# Tuning a helical minibinder against a MarR regulator

A threonine sits where one of the target's loops runs into a helix, with a serine two places before it and a lysine and an arginine just after. It belongs to a DNA-binding MarR family transcriptional regulator from Sinobaca, and an 80-residue minibinder is designed to lie across it.

Target sequence: MEEHGKVFSEMMESYRKIHHSLLQLFPFPDISLTKRQQVMLLYILKQENVTMTGLAEYCDISRSAVSQTIAKLEQLSIIKRVINKENRREVHIEFGTKGLEMKDQFIQMEQNLIEQYLIKIDIKDLKVVQEVMRSFEEVISGECDKPLQESEERNSK

Starting binder: MTDQERHRALLRALQRTIDAALAELRRQGASKENVNIAGFFLDLQSDRLDNSLDDTDDTDGAAAGMEQAAEEIVRTYGVR

Structure prediction before any mutation:
């Protein structure tokens, strides 16, 4: 219990330091975005066929909330709505003019991060961190669904 | 003031509130571990308030909510 608390505290400190350093090294474009907007844009960047329904599921918010956020991003010319020519009832989301500029900057920053910093860390160590993060995510999700007694039964020092 | 300028001003205010709360915890002599954990939860609350702006556009309410959260965190992790 005390050892896990210390390790958790040190993990949180490292996370905050890494986050701060990344902001200094890879400044985002001069447009100020909410965290929800940032999450949506990362999703749009990674997916080939982005729909309003897909965004709502990914962000775990209502379709109405997605529509509101999308409208704000459209106002900034970051995204645009495109009718799917194969299915005219389906609206797809693509990057607009400003969004394409931001995408190019983000791709370049990500490449620089990998080539200059992450390559210095052994890939086997990165994979261990990945597996630990997945395990932590699973434990936290399970605790939200379970009674507290069950988690107490599994504690060890 | 544009929406962009208002949002940037809010982000600066949220960060100042976080920094002030952590500085107060350190002044009280809170352990390094408690300061780190408090910082993590303050970051989470800041993100929640920022996310709400897409629904409400209420930057003043978000800033006030952050001040309340910071006061509670200082009470929770403080030494006095």
């Amino acid at each position: 219990m005390e050892e896990h608390g210390k390790v958790f505290s040190e993990m949180m400190e490292s996370y905050r330091k890494i986050h701060h350093s990344l902001l200094q090294l890879f400044p985002f474009p001069d447009i100020s975005l909410t965290k929800r907007q940032q999450v949506m844009l990362l999703y749009i960047l990674k997916q080939e066929n982005v729909t309003m329904t897909g965004l709502a599921e990914y962000c775990d918010i209502s379709r109405s909330a997605v529509s509101q956020t999308i409208a704000k991003l459209e106002q900034l010319s970051i995204i645009k709505r495109v009718i799917n020519k194969e299915n005219r009832r389906e609206v797809h989301i693509e990057f607009g003019t400003k969004g394409l500029e931001m995408k190019d900057q983000f791709i370049q920053m990500e490449q620089n991060l990998i080539e200059q910093y992450l390559i210095k860390i052994d890939i086997k160590d990165l994979k261990v961190v990945q597996e630990v993060m997945r395990s932590f995510e699973e434990v936290i999700s399970g605790e939200c669904d379970k009674p507290l007694q069950e988690s107490e039964e599994r504690n060890s020092k | 003031m544009t929406d962009q300028e208002r949002h940037r001003a809010l982000l600066r205010a949220l960060q100042r509130t976080i920094d002030a709360a952590l500085a107060e915890l350190r002044r009280q002599g809170a352990s390094k571990e408690n300061v780190n954990i408090a910082g993590f939860f303050l970051d989470l609350q800041s993100d929640r308030l920022d996310n709400s702006l897409d629904d409400t556009d209420d930057t003043d309410g978000a800033a006030a909510g952050m001040e309340q959260a910071a006061e509670e965190i200082v009470r929770t992790y403080g030494v006095r």

The binder's first helix meets the target loop around S32 and T34. Its second helix runs from target S9, E13 and R16 to target R36 and K72. Each variant adds one mutation to the running best, initially the starting design. All structures and binding outcomes here come from computational prediction, not measurement.

## 1. L22F

L22F ranks about level with the running best. Leucine in the binder's first helix only grazes target R16, whereas phenylalanine rests against it, and binder N51 adds a hydrogen bond to the backbone of target K35. The extra contact brings no clear benefit, so leucine stays.

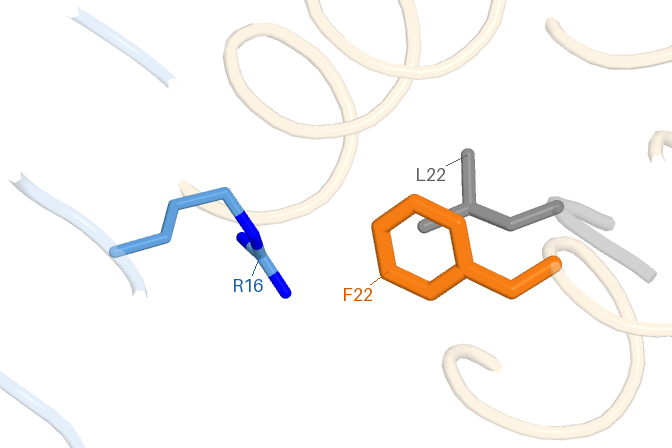
L22F beside target R16, with the old side chain in gray, the new one in orange and target residues in blue. Here and below, any dashes link polar atoms that lie close in one sampled model; the description keeps to bonds found in a majority of the models.

## 2. Q45E

With Q45E the design ranks higher, and this becomes the running best. Neither glutamine nor glutamate at this second-helix position keeps steady contact with the target, and binder D54 loses its packing against target R36. The contacts do not explain the gain, though the added negative charge may suit the target's basic residues from a distance.

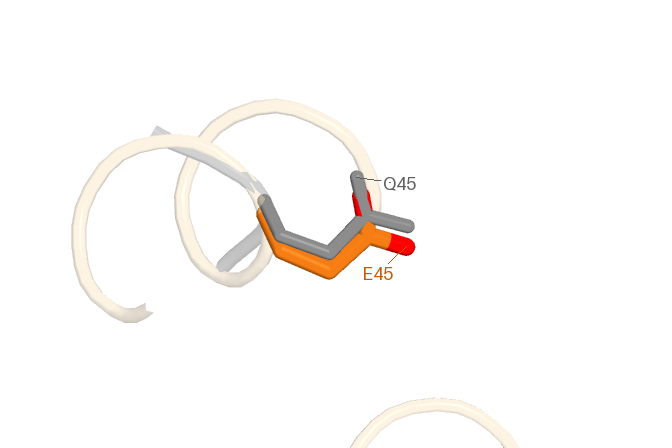
Close-up of Q45E, with no target residue near enough to draw.

## 3. N36L

N36L ranks lower. In the second helix, asparagine hydrogen-bonds to target S9 and lies against S9 and E13. Leucine keeps only the packing on S9, and binder E33 loses its own contact with that serine. This polar patch appears to prefer an amide to a hydrocarbon of similar size.

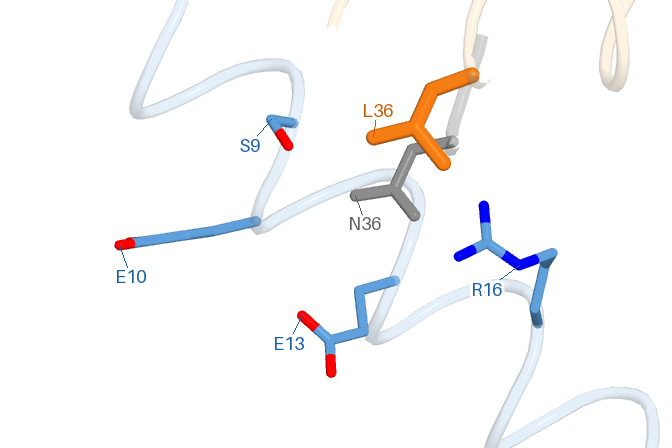
N36L with target S9, E10, E13 and R16.

## 4. D50S

The D50S variant ranks far worse. Aspartate, late in the second helix, sits against target T34 and hydrogen-bonds to the backbone of K35. With serine, the complex cannot be modelled confidently. A short, neutral hydroxyl is probably a poor substitute for a carboxylate at the start of a target helix, where backbone NH groups are exposed.

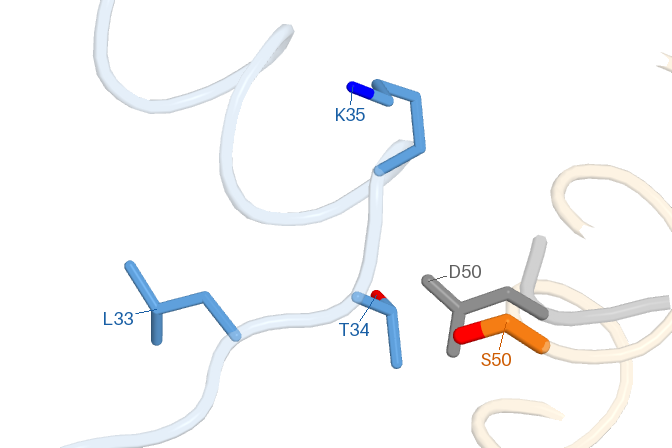
D50S with target L33, T34 and K35.

## 5. H7T

H7T ranks far lower. From the first helix, histidine lies along target S32, L33 and T34, hydrogen-bonding to both the side chain and backbone of S32. Threonine only brushes S32 and T34. Binder Q4 and R8 pick up loop contacts, but binder E33 lets go of target S9 and binder D54 stops packing on T34. Threonine seems too short to replace the ring.

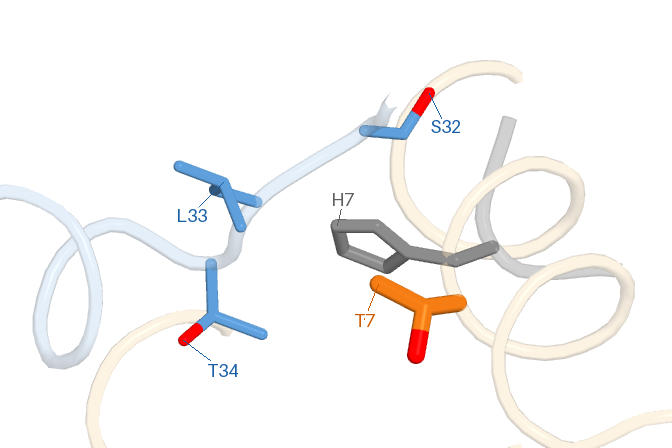
H7T with target S32, L33 and T34.

## 6. H7D

H7D also ranks far worse, leaving the binder's placement uncertain. Aspartate can accept hydrogen bonds, but it lacks histidine's donor and the flat ring that covers target S32 through T34. Polarity alone is apparently not enough.

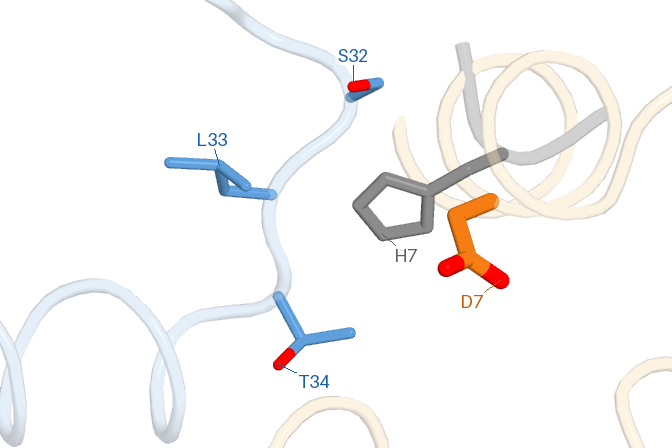
H7D with target S32, L33 and T34.

## 7. Q4I

Q4I puts the design far lower in the ranking. Glutamine, near the start of the first helix, hydrogen-bonds to the backbone of target S32 and touches S32 and L76. Isoleucine yields no reliable arrangement of the complex, plausibly because its side chain cannot make that bond.

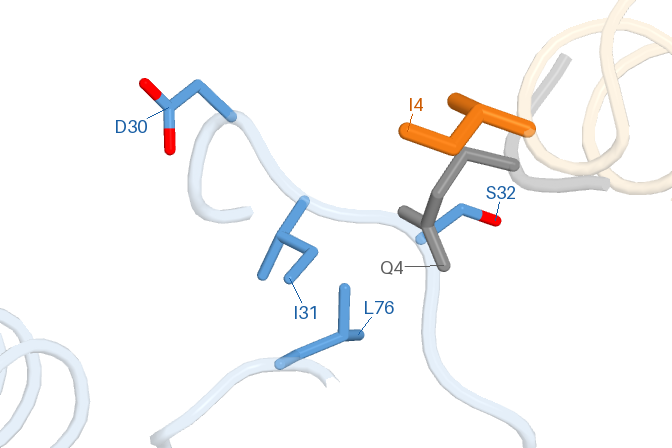
Q4I with target D30, I31, S32 and L76.

## 8. R8M

R8M ranks worse. The first-helix arginine lies against target D30 and hydrogen-bonds to its backbone. Methionine settles against target S32 instead, while binder N51 gains packing on target K35. It has much of arginine's length, so the missing charged, polar tip may be the cost.

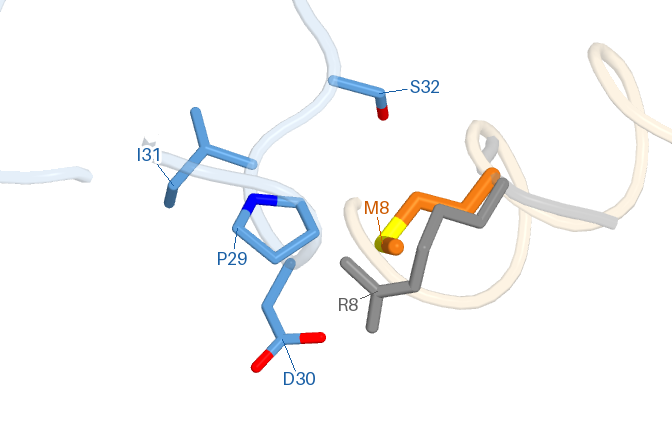
R8M with target P29, D30, I31 and S32.

## 9. D50Y

The design ranks far lower with D50Y, and no dependable binding mode emerges. Tyrosine puts a bulky neutral ring where aspartate meets target T34 and the K35 backbone. Like serine, it gives up both the charge and the shape of the carboxylate, which may explain their shared result.

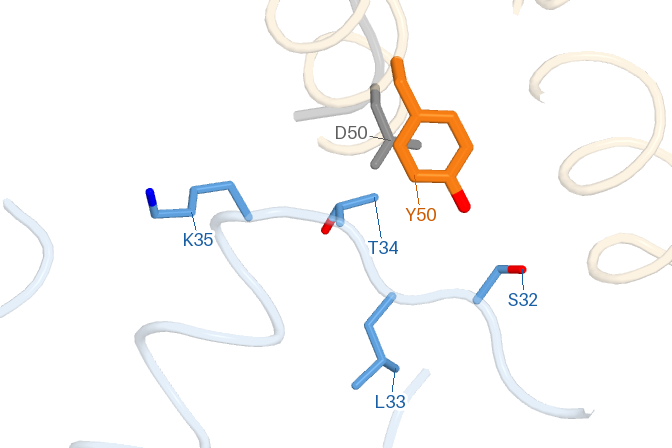
D50Y with target S32, L33, T34 and K35.

## 10. D43N

D43N ranks lower. Midway along the second helix, aspartate rests against target R16 and forms a salt bridge with it. Asparagine makes only glancing contact, and binder E33 slips off target S9. Since the two side chains are nearly the same shape, charge is the likely difference.

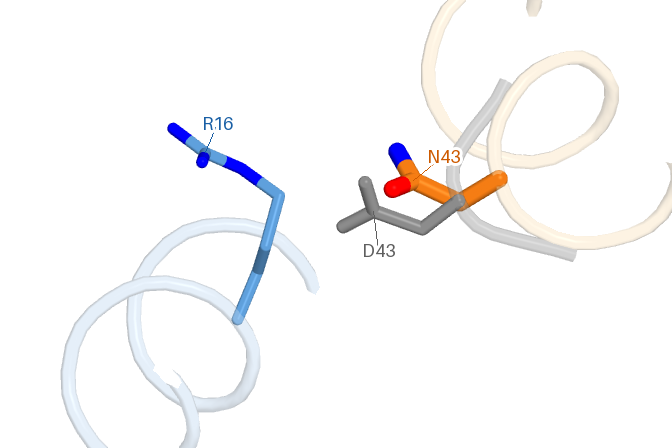
D43N with target R16.

## 11. H7R

H7R ranks far worse, with no trustworthy model of the complex. Arginine offers reach and hydrogen-bond donors, yet it is long, flexible and charged. Taken with threonine and aspartate, this suggests that target S32 through T34 suits histidine's particular pairing of a compact ring and polar atoms.

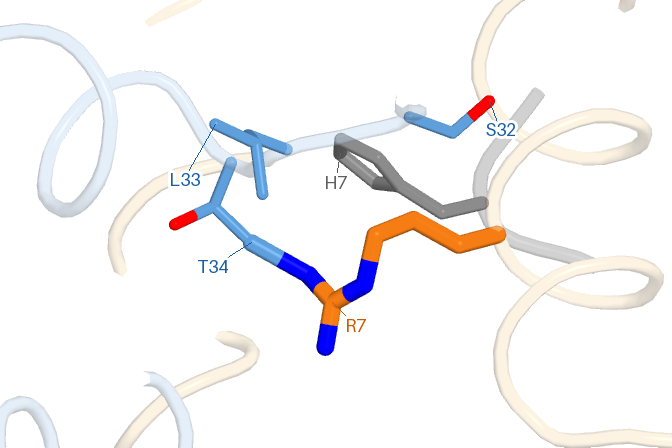
H7R with target S32, L33 and T34.

## 12. L10K

L10K ranks far lower, and the predicted docking becomes unreliable. This first-helix leucine has no steady contact with the target, so no lost contact explains the drop. It may support the binder's own fold, which a charged lysine could disturb.

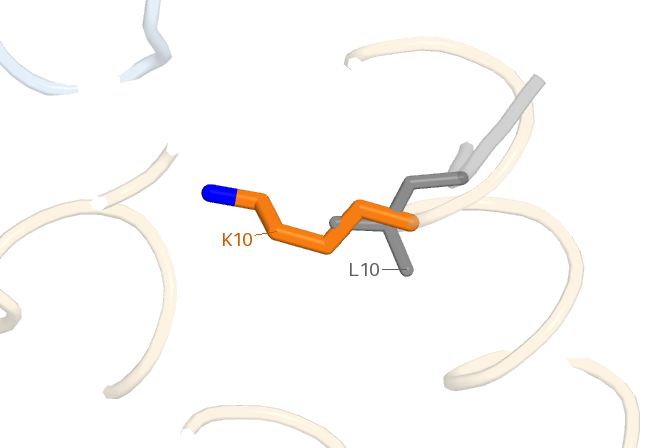
Close-up of L10K, with no target residue within drawing range.

## 13. I37K

The I37K variant ranks worse. In the running best, this second-helix isoleucine makes no lasting contact with the target, and lysine merely skims target G5. The contacts leave the reason unclear.

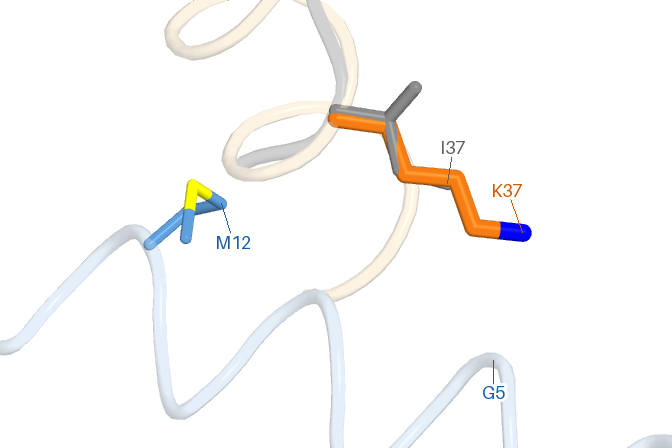
I37K with target G5 and M12.

## 14. D55H

D55H ranks far lower. At the end of the second helix, aspartate forms a salt bridge with target R36, while histidine packs against and hydrogen-bonds to target Q68. Binder D54 takes over the R36 bridge but loses its packing on target T34 and Q37 and its backbone hydrogen bond to K72. Despite new contacts from binder R8 and N51, the rearrangement seems to cost more than it returns.

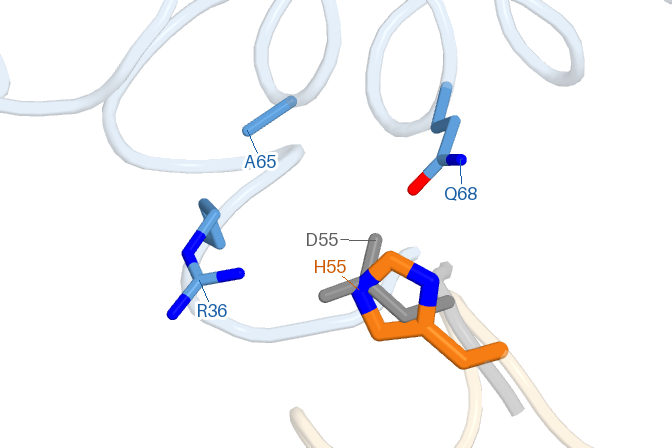
D55H with target R36, A65 and Q68.

## 15. E33L

With E33L, the design ranks worse. Both glutamate and leucine lie against target S9 from early in the second helix. Binder N36, however, loses its packing on S9, while binder R8 gains some on target S32. Leucine may unsettle its neighbour at this polar patch.

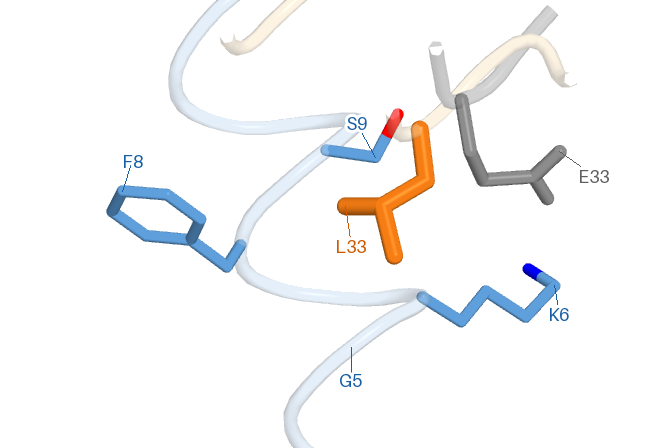
E33L with target G5, K6, F8 and S9.

## 16. R8Y

R8Y ranks lower. Tyrosine gives up arginine's packing and hydrogen bond at target D30 and scarcely reaches S32, although binder D50 adds packing on target K35. As with methionine, a neutral replacement may be less suited to the neighbourhood of an acidic residue.

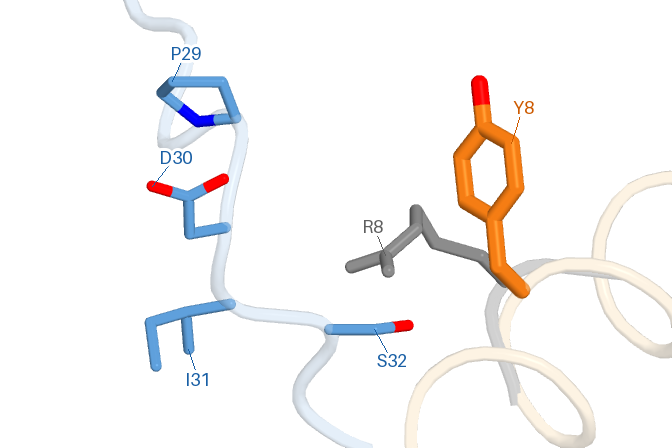
R8Y with target P29, D30, I31 and S32.

## 17. L11V

L11V leaves the ranking essentially unchanged, so leucine is kept. It only brushes target S32 from the first helix, and the shorter valine makes no steady contact. Binder R8 and D50 gain packing on target S32 and K35 respectively, while binder H7 loses its bond to the S32 backbone. These shifts appear to balance.

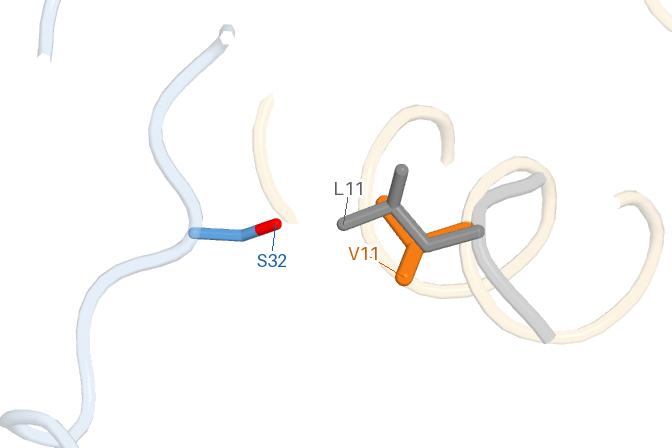
L11V with target S32.

## 18. N51S

N51S ranks better and is carried forward as the running best. Like asparagine, serine at this second-helix position packs against target R36 and hydrogen-bonds to its backbone. Binder R8 gains packing on target S32, but the bonds from binder H7 and R8 to the target backbone disappear, as does the salt bridge from binder D54 to target K72. The smaller side chain may fit more comfortably, though the contacts do not account for the gain.

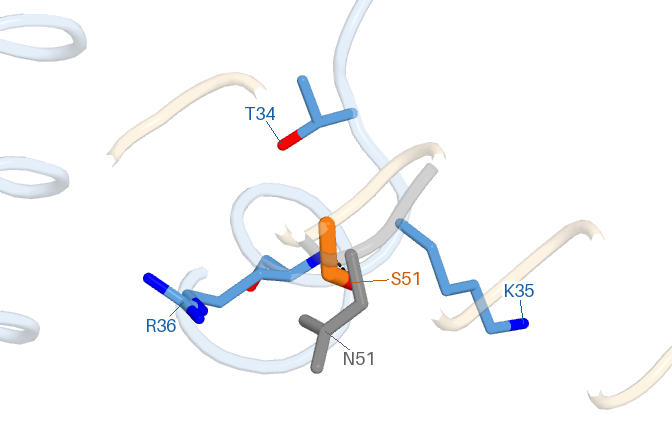
N51S with target T34, K35 and R36.

## 19. D50Q

D50Q ranks far worse, and the binder has no convincing position on the target. Glutamine can hydrogen-bond, but it is longer than aspartate and uncharged. Serine, tyrosine and glutamine all fare badly, suggesting that target T34 and the K35 backbone favor a short carboxylate.

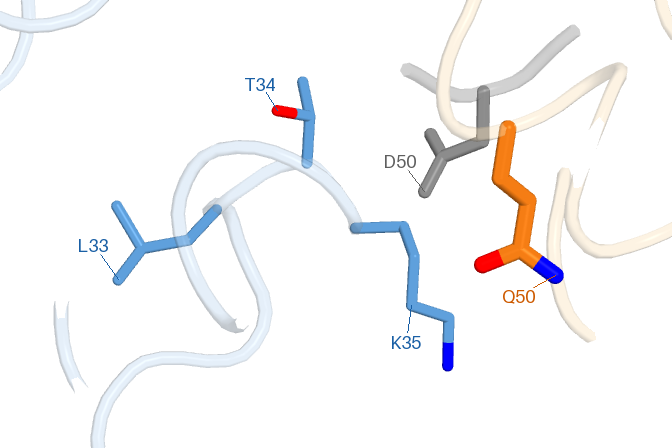
D50Q with target L33, T34 and K35.

## What this target wants

The best design overall carries Q45E/N51S. It ranks far higher than the start, and its interface is predicted with confidence.

Final binder: MTDQERHRALLRALQRTIDAALAELRRQGASKENVNIAGFFLDLESDRLDSSLDDTDDTDGAAAGMEQAAEEIVRTYGVR

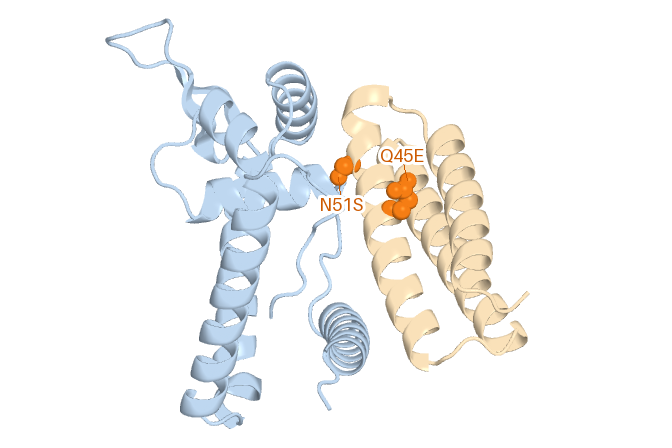
The final complex, with the target in pale blue, the binder in pale orange and the side chains changed from the start as orange spheres.

The predictions favor a largely polar interface centred on target S32 through R36. On the binder, that means a histidine ring at 7, a hydrogen-bonding glutamine at 4 and a short carboxylate at 50. Arginine at 8 is preferred to methionine or tyrosine, and serine at 51 to asparagine.

The models also favor acids facing the target's basic residues: binder D43 at target R16, and binder D55 at target R36. Binder D54 bonds to target T34, Q37 and T69, and binder D57 pairs with target K72, though neither is mutated here. Near target S9, the polar binder residues E33 and N36 both fare better than leucine.

Away from steady contact, the predictions prefer glutamate at binder position 45 and disfavor lysine in place of L10 or I37. They argue most consistently against replacing binder H7 or D50, removing the salt-bridging acids, or putting hydrophobic side chains where the binder hydrogen-bonds to the target.